# A nanobody against a glycosyltransferase 2-like domain

The target is a glycosyltransferase 2-like domain-containing protein from Flavobacteriales: MKISIVTINYNDVSGLERTIKSVQKQTSKDFEHIIIDGGSNDASKELIEKNKSRFSYNISEPDQGVYDAMNKGIKKANGDYLLF

The starting nanobody, numbered sequentially along its chain: QVQLVESGGGPVEAGGSLRLSCAASGRTSSIAFMAWFRQAPGKEREFLSVLLWSLGATSIADSVKGRFTMSRDPAKITVYLQMNGLKPEDTAVYYCAAASSRLLKLRGLEESFDDWGQGTQVTVSS

The predicted pose of the binder on its target:
């Protein structure tokens, strides 16, 4: 349909928070927000849970390398376009 | 404009390995994605792999998952395709591509790529 915003995170809770806030500021609602967390051990999991209602999909689990996170996001995307 | 030069192709025996390279030059600061495609004789161009330049994250097509991997060297602005367990069916011209937009079209991925290399031939003998 529209845009799937895919956010890939690992142990960068401050960057994750900035991204979530940036997406919140969008005036258009023609998007979904997908969070792929690589099993972070900082406060990222708590931040994701706090904002869970804003995401169409989120997961926190150890990655099998960098390509694994991107694949997870692509598989869950329902938009016509991906925005990373 | 980004110029892309592929290398590393050639003949290889079935079961063998090759590593393809694609060096980017020109307006490389504009690169959002780099990708590998291939085209076998008489067939349509096939997507193989894409790399998100900012993070190094990749996606690999199911048809080659487990055999092919994509990686990068950010200092050289170069991406690689490591191909293992090669089969005669992998015989094709392999193309490198770059996209400047952070938006990728899910259907017709090749349409998202602005710049293409000339291709490098890979021939897998039985």
């Amino acid at each position: 349909m529209k845009i799937s915003i895919v956010t890939i995170n690992y142990n960068d809770v401050s960057g994750l928070e900035r991204t979530i806030k940036s997406v919140q500021k969008q005036t258009s609602k023609d998007f979904e927000h997908i969070i792929i967390d690589g099993g972070s051990n900082d406060a990222s999991k708590e931040l994701i849970e706090k904002n869970k209602s804003r995401f169409s999909y989120n997961i926190s689990e150890p990655d099998q390398g960098v390509y694994d996170a991107m694949n997870k996001g692509i598989k869950k995307a329902n938009g016509d376009y991906l925005l990373f | 404009q980004v110029q892309l030069v592929e290398s590393g192709g050639g003949p290889v025996e079935a079961g063998g390995s090759l590593r393809l390279s694609c060096a980017a030059s020109g307006r490389t600061s504009s690169i959002a994605f780099m990708a590998w495609f291939r085209q076998a004789p008489g067939k349509e161009r096939e997507f193989l792999s894409v790399l998100l330049w900012s993070l190094g994250a990749t996606s690999i097509a199911d048809s080659v998952k487990g055999r092919f991997t994509m990686s990068r060297d950010p200092a050289k602005i170069t991406v690689y395709l490591q191909m293992n367990g090669l089969k005669p069916e992998d015989t094709a011209v392999y193309y490198c591509a770059a996209a400047s937009s952070r938006l990728l079209k899910l259907r017709g991925l090749e349409e998202s790529f602005d710049d293409w290399g000339q291709g490098t031939q890979v021939t897998v003998s039985s």

All structures and binding outcomes here are predicted from models of the complex, not measured.

1. In the binder's CDR3, R102 hydrogen-bonds to the backbone of target F84, while L106 pairs its backbone with target D80 and rests against L82. Do R102L and L106I together weaken predicted binding? Yes, and the starting design remains the running best. The mutant has no reliable modelled placement on the target. Leucine gives up arginine's hydrogen-bond donors and isoleucine branches close to the backbone, but either swap could be responsible.

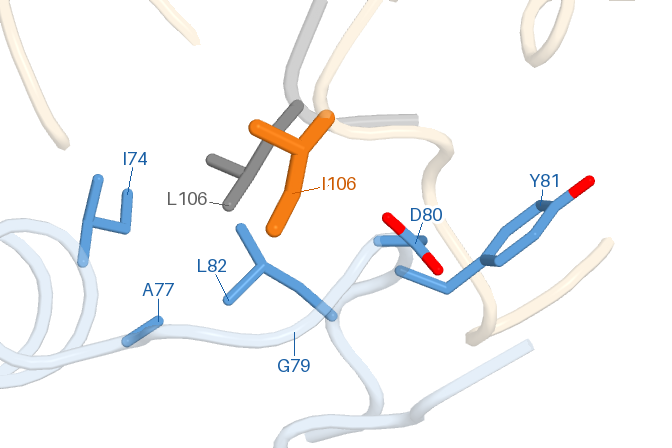
L106I near target D80, Y81 and L82, with the old side chain in gray, the new one in orange and target residues in blue, as in the other close-ups. Dashes in these pictures mark polar contacts in a single prediction; the discussion ignores those that don't recur across predictions.

2. The binder's T58, in CDR2, lies against target Y67 and hydrogen-bonds to its backbone. True or false: the T58M mutant would outperform the running best? True, it is predicted to bind better, and T58M is carried forward. Methionine loses the hydrogen bond but touches both V66 and Y67. The binder's framework joins in too: I60 settles against Y67, and the backbone of the binder's own M70 hydrogen-bonds to that tyrosine. A longer, flexible, nonpolar side chain seems to suit this patch at the start of a target helix.

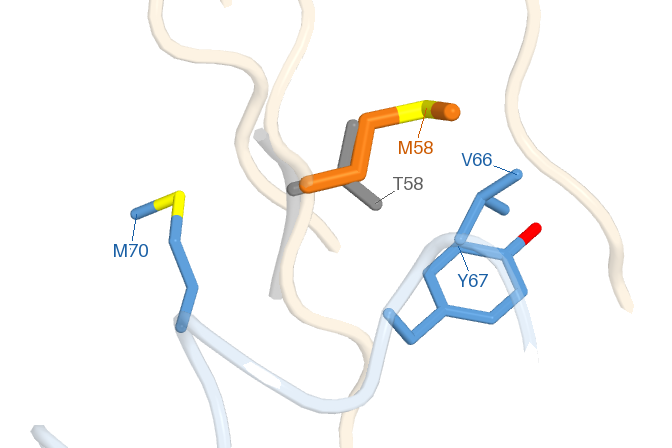
T58M beside target V66, Y67 and M70.

3. The binder's L52, in CDR2, touches target F84, and its L104, in CDR3, makes a backbone-to-backbone hydrogen bond with target L82. Are L52P and L104N expected to increase affinity? No, a large decrease is expected, and both are dropped. The model cannot place this mutant with confidence. Proline may distort CDR2, and asparagine may be less suited than leucine to lying along a target strand, but their effects cannot be separated.

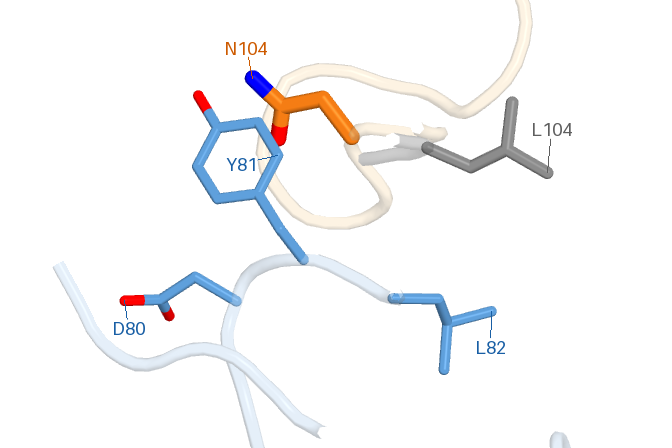
L104N near target D80, Y81 and L82, with the mutant laid onto the earlier design's pose.

4. The binder's M58 covers target V66 and Y67. For binding, should we keep or toss M58S? Toss it, as predicted binding worsens. No dependable pose emerges. Serine is small and polar, so it probably cannot supply the nonpolar surface that methionine lays over these residues.

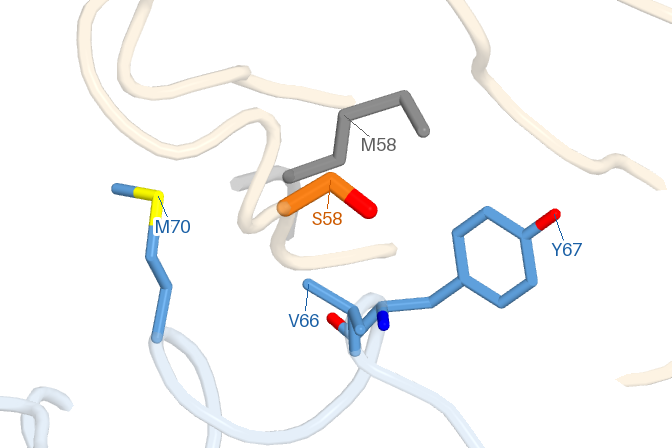
M58S beside target V66, Y67 and M70.

5. Now M58L changes that same contact with target V66 and Y67, and L104Q changes the binder residue whose backbone pairs with target L82. Would this mutant bind better or worse than the running best? Much worse, by prediction, so neither swap stays. Its position on the target is uncertain. Branched leucine may fit less well than methionine, but the polar glutamine could equally account for the loss.

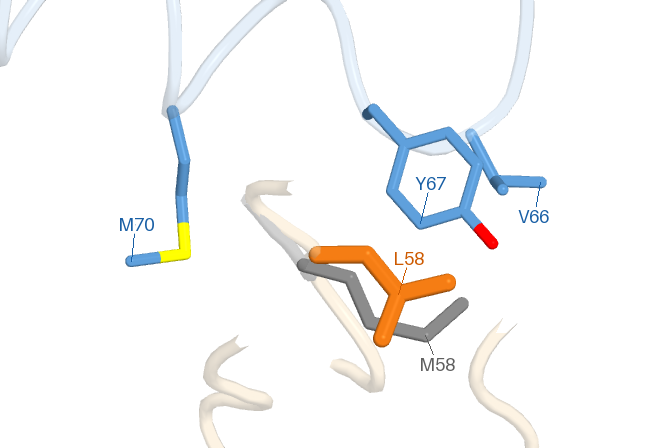
M58L near target V66, Y67 and M70, with the mutant laid onto the earlier design's pose.

6. The binder's L104 and L106 bond through their backbones to target L82 and D80, respectively, and L106 also leans on L82. Do L104T and L106V make a weaker binder? Yes, a far weaker one is predicted, and the running best stands. There is no trustworthy pose to inspect. Both new side chains are shorter and branch beside the backbone, which might change how CDR3 meets the strand, though neither can be blamed individually.

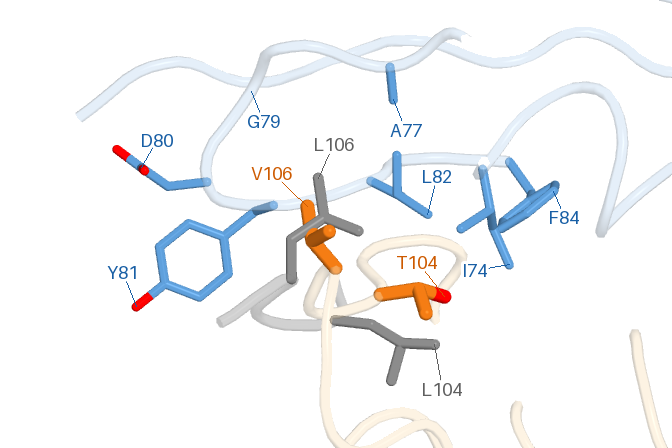
L104T and L106V near target D80, Y81, L82 and F84.

7. Take the binder's L106 alone, with its backbone bond to target D80 and its side chain on L82. True or false: L106K would outperform the running best? True, the prediction favors it, and it joins M58 in the running best. Lysine keeps the D80 bond, gives up the L82 contact and adds a hydrogen bond to the backbone of target A77. That residue lies in the loop just past a helix, where exposed carbonyl oxygens plausibly welcome a long side chain with a positive tip.

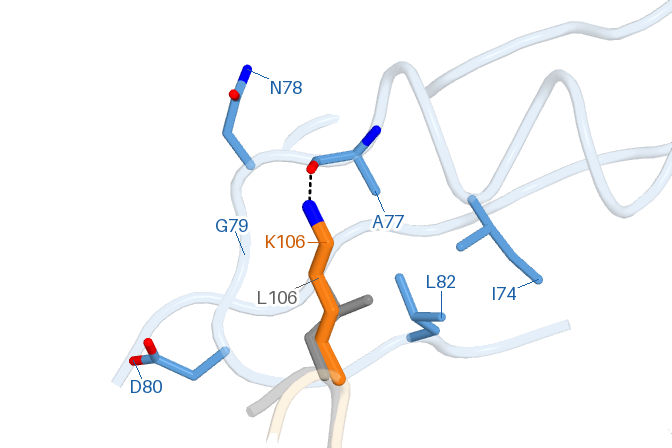
L106K among target I74, A77, N78, G79, D80 and L82.

8. The binder's F33, in CDR1, touches target M70 and F84, and its L52 also touches F84. Are F33Y and L52R expected to increase affinity? Yes, an increase is expected, and both are carried forward. Each new side chain lies against F84 and hydrogen-bonds to its backbone. Binder residues 33 and A57 lose contact with target M70, while the binder's R102 gains contact with L83 and loses its backbone-to-backbone bond to F84. Adding donors while preserving packing probably explains the gain, although this mutant cannot divide the credit between the swaps.

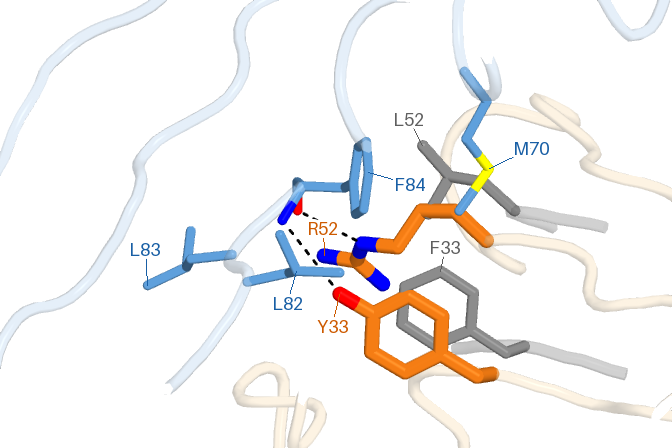
F33Y and L52R near target M70, L82, L83 and F84.

9. The binder's R52 now both touches target F84 and bonds to its backbone. Is R52W one to keep or to toss? Toss it, because predicted binding falls sharply. Tryptophan contacts target M70 and F84, and the binder's Y33 and A57 reach target M70 as well. Yet neither residue 52 nor Y33 hydrogen-bonds to F84 any longer. Extra nonpolar contact apparently cannot replace those polar interactions.

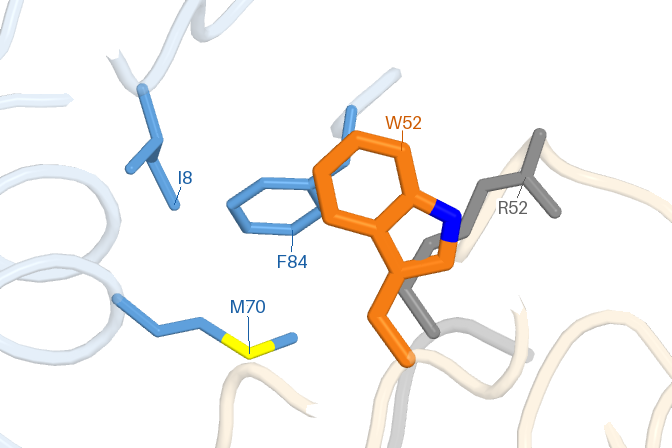
R52W among target I8, M70 and F84.

10. The binder's Y33 sets its ring against target F84 and hydrogen-bonds to that residue's backbone. Would Y33S bind better or worse than the running best? It is predicted to bind much worse, so tyrosine stays. Serine makes no lasting contact with the target. It still has a hydroxyl, but presumably cannot deliver it far enough without the ring.

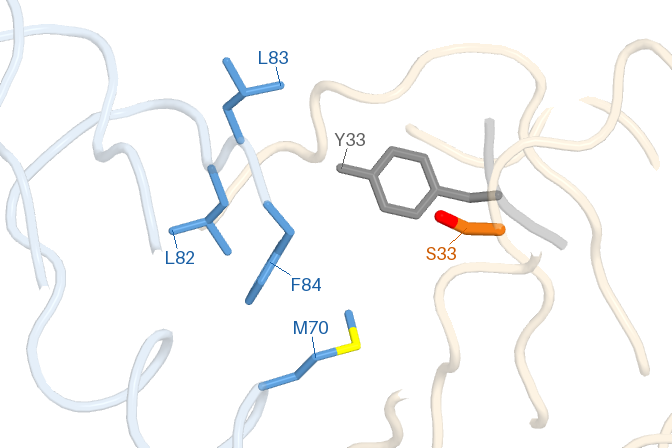
Y33S near target M70, L82, L83 and F84.

11. Suppose the binder's Y33, with its packing and hydrogen bond at target F84, becomes isoleucine. Does Y33I weaken the binder? Yes, greatly, in the prediction, and it is set aside. Isoleucine has no steady hold on the target. The binder's R52 loses its bond to F84, M58 leaves V66, and framework M70 loses its bond to Y67. Contacts gained by the binder's A57, S59 and R102 do not compensate. Tyrosine may therefore help seat the wider interface in a way that a shorter nonpolar side chain cannot.

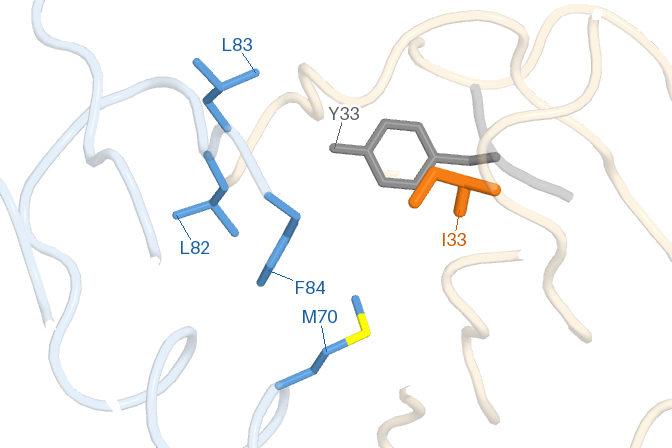
Y33I near target M70, L82, L83 and F84.

12. The binder's M58 rests on target V66 and Y67, and its K106 bonds to the backbones of A77 and D80. True or false: M58T with K106Y would outperform the running best? False, it is predicted to fall far short, and both swaps are dropped. Threonine only grazes target D68 and M70. Tyrosine keeps the D80 bond and touches L82, but loses A77. The binder's A57 gains contact with target M70, while framework M70 loses its bond to Y67. Interactions that accompanied earlier gains vanish at both sites, so both swaps may contribute.

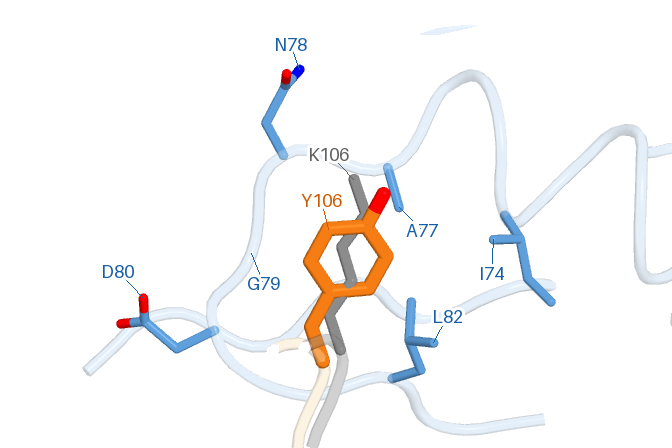
K106Y among target I74, A77, N78, G79, D80 and L82.

13. The binder's L103 nestles against target I3, Y81 and L83, next to the backbone bond between L104 and target L82. Are L103F and L104Q expected to raise affinity? No, a steep drop is expected, and the running best is unchanged. The model finds no convincing arrangement. Phenylalanine might crowd these strand residues, but L104Q also appeared in an earlier losing mutant, so the ring's own effect is unknown.

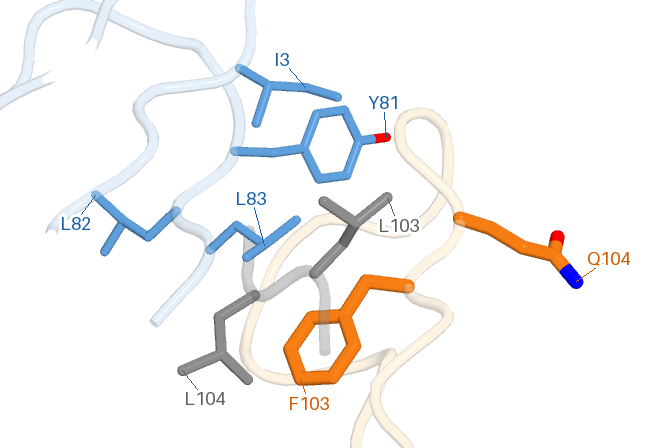
L103F and L104Q near target I3, Y81, L82 and L83, with the mutant laid onto the earlier design's pose.

14. The binder's L55, in CDR2, only brushes target F84, while L104 pairs with target L82. Do we keep or toss L55F with L104Q? Toss them, since predicted binding is much poorer. Again the pose is unresolved. Every mutant with a polar residue at 104 has fared badly, suggesting that leucine supports the loop's shape even though its target contact is through the backbone. That remains an inference, because each carried another swap.

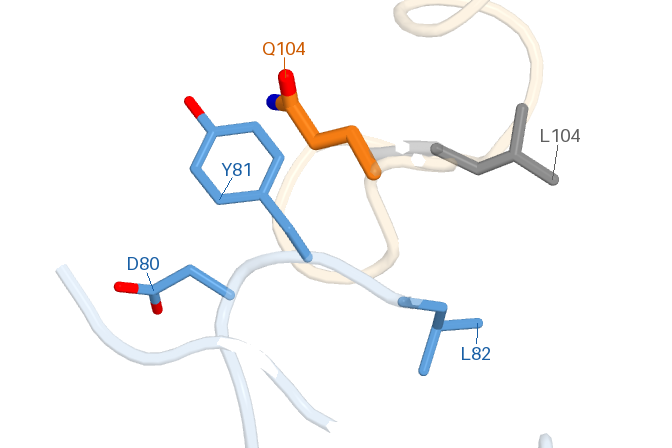
L104Q near target D80, Y81 and L82.

15. The binder's R102 touches target L83 and still hydrogen-bonds to the backbone of F84. Would R102K bind better or worse than the running best? Neither, as the two are predicted to bind about equally, and arginine is retained. Lysine keeps the L83 contact without the hydrogen bond. That bond seems dispensable here, perhaps because the positive charge remains and the binder's Y33 and R52 already serve F84.

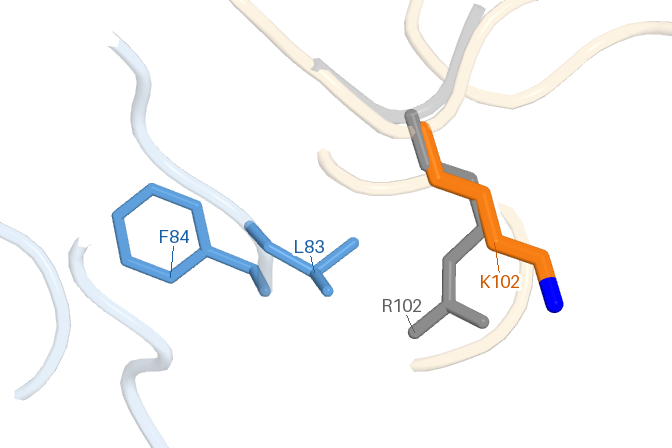
R102K beside target L83 and F84.

16. The binder's S59, in CDR2, sits against target M70 and hydrogen-bonds to N71 in the same helix. Does S59D make a weaker binder? Yes, it is predicted to be much weaker and is discarded. No reliable complex is modelled. Aspartate is larger and charged, and pressing it against a methionine would probably cost it favorable contact with water.

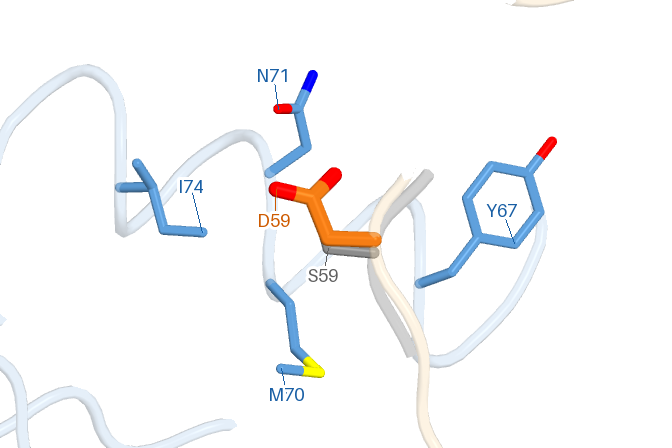
S59D near target Y67, M70, N71 and I74.

17. Return to the binder's Y33, which lies on target F84 and bonds to its backbone. True or false: Y33D would outperform the running best? False, the prediction puts it far behind, and Y33 remains. Aspartate keeps no consistent target contact. It is short, lacks a ring and normally cannot donate a hydrogen bond, so it likely fills neither of tyrosine's roles.

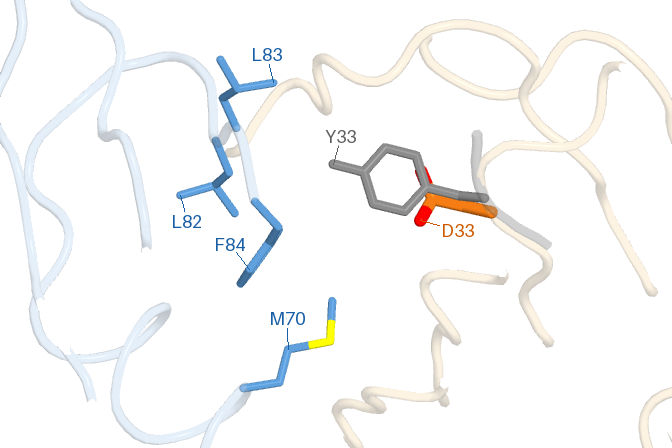
Y33D near target M70, L82, L83 and F84.

18. Y33K puts a long, positive donor in place of the binder's ring and hydroxyl at target F84. Is it expected to increase affinity? No, a large decrease is expected, and it is not kept. The mutant has no well-defined pose. Taken with serine, isoleucine and aspartate, this suggests that the position needs an aromatic ring's shape as well as any ability to hydrogen-bond.

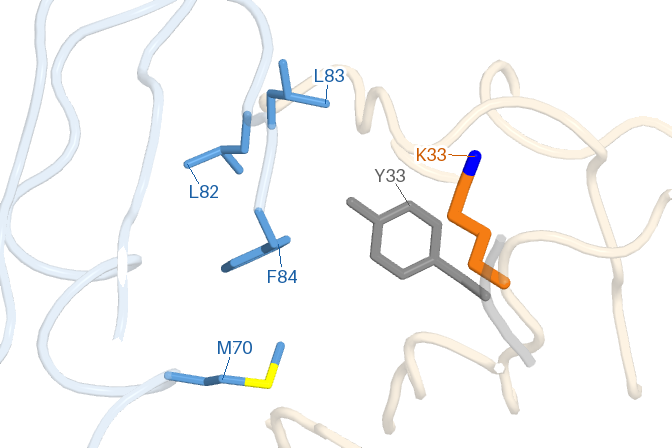
Y33K near target M70, L82, L83 and F84.

The best design overall carries F33Y, L52R, T58M and L106K. It is predicted to bind far better than the start, with moderate confidence in the modelled interface.

Its sequence is: QVQLVESGGGPVEAGGSLRLSCAASGRTSSIAYMAWFRQAPGKEREFLSVLRWSLGAMSIADSVKGRFTMSRDPAKITVYLQMNGLKPEDTAVYYCAAASSRLLKKRGLEESFDDWGQGTQVTVSS

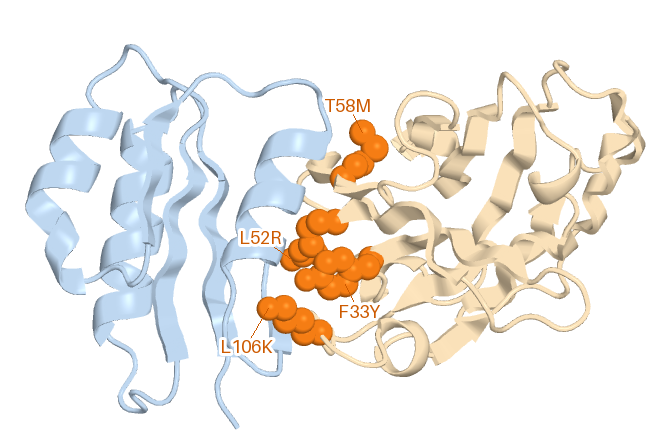
The whole final complex, with the target pale blue, the binder pale orange and the side chains that differ from the start as orange spheres.

What, then, does this target want from a binder? Around target F84, the predictions favor side chains that both pack and donate hydrogen bonds: tyrosine at binder position 33 and arginine at 52. F84 ends the sequence shown, so its backbone may be less available in a longer protein. At the target helix, they favor flexible, nonpolar methionine at 58 against V66 and Y67, supported by the binder's framework I60 and M70, and small, neutral serine at 59 against target M70 and N71.

Along the target strand, the favored CDR3 keeps backbone bonds from 104 to L82 and from 106 to D80, with L103 against I3, Y81 and L83, and K105 against Y81. Lysine at 106 adds a bond to A77, while 102 accepts arginine or lysine. The predictions argue against losing the ring at 33, tryptophan at 52, serine at 58 and aspartate at 59. Less certainly, since it was never changed alone, they also argue against making 104 polar.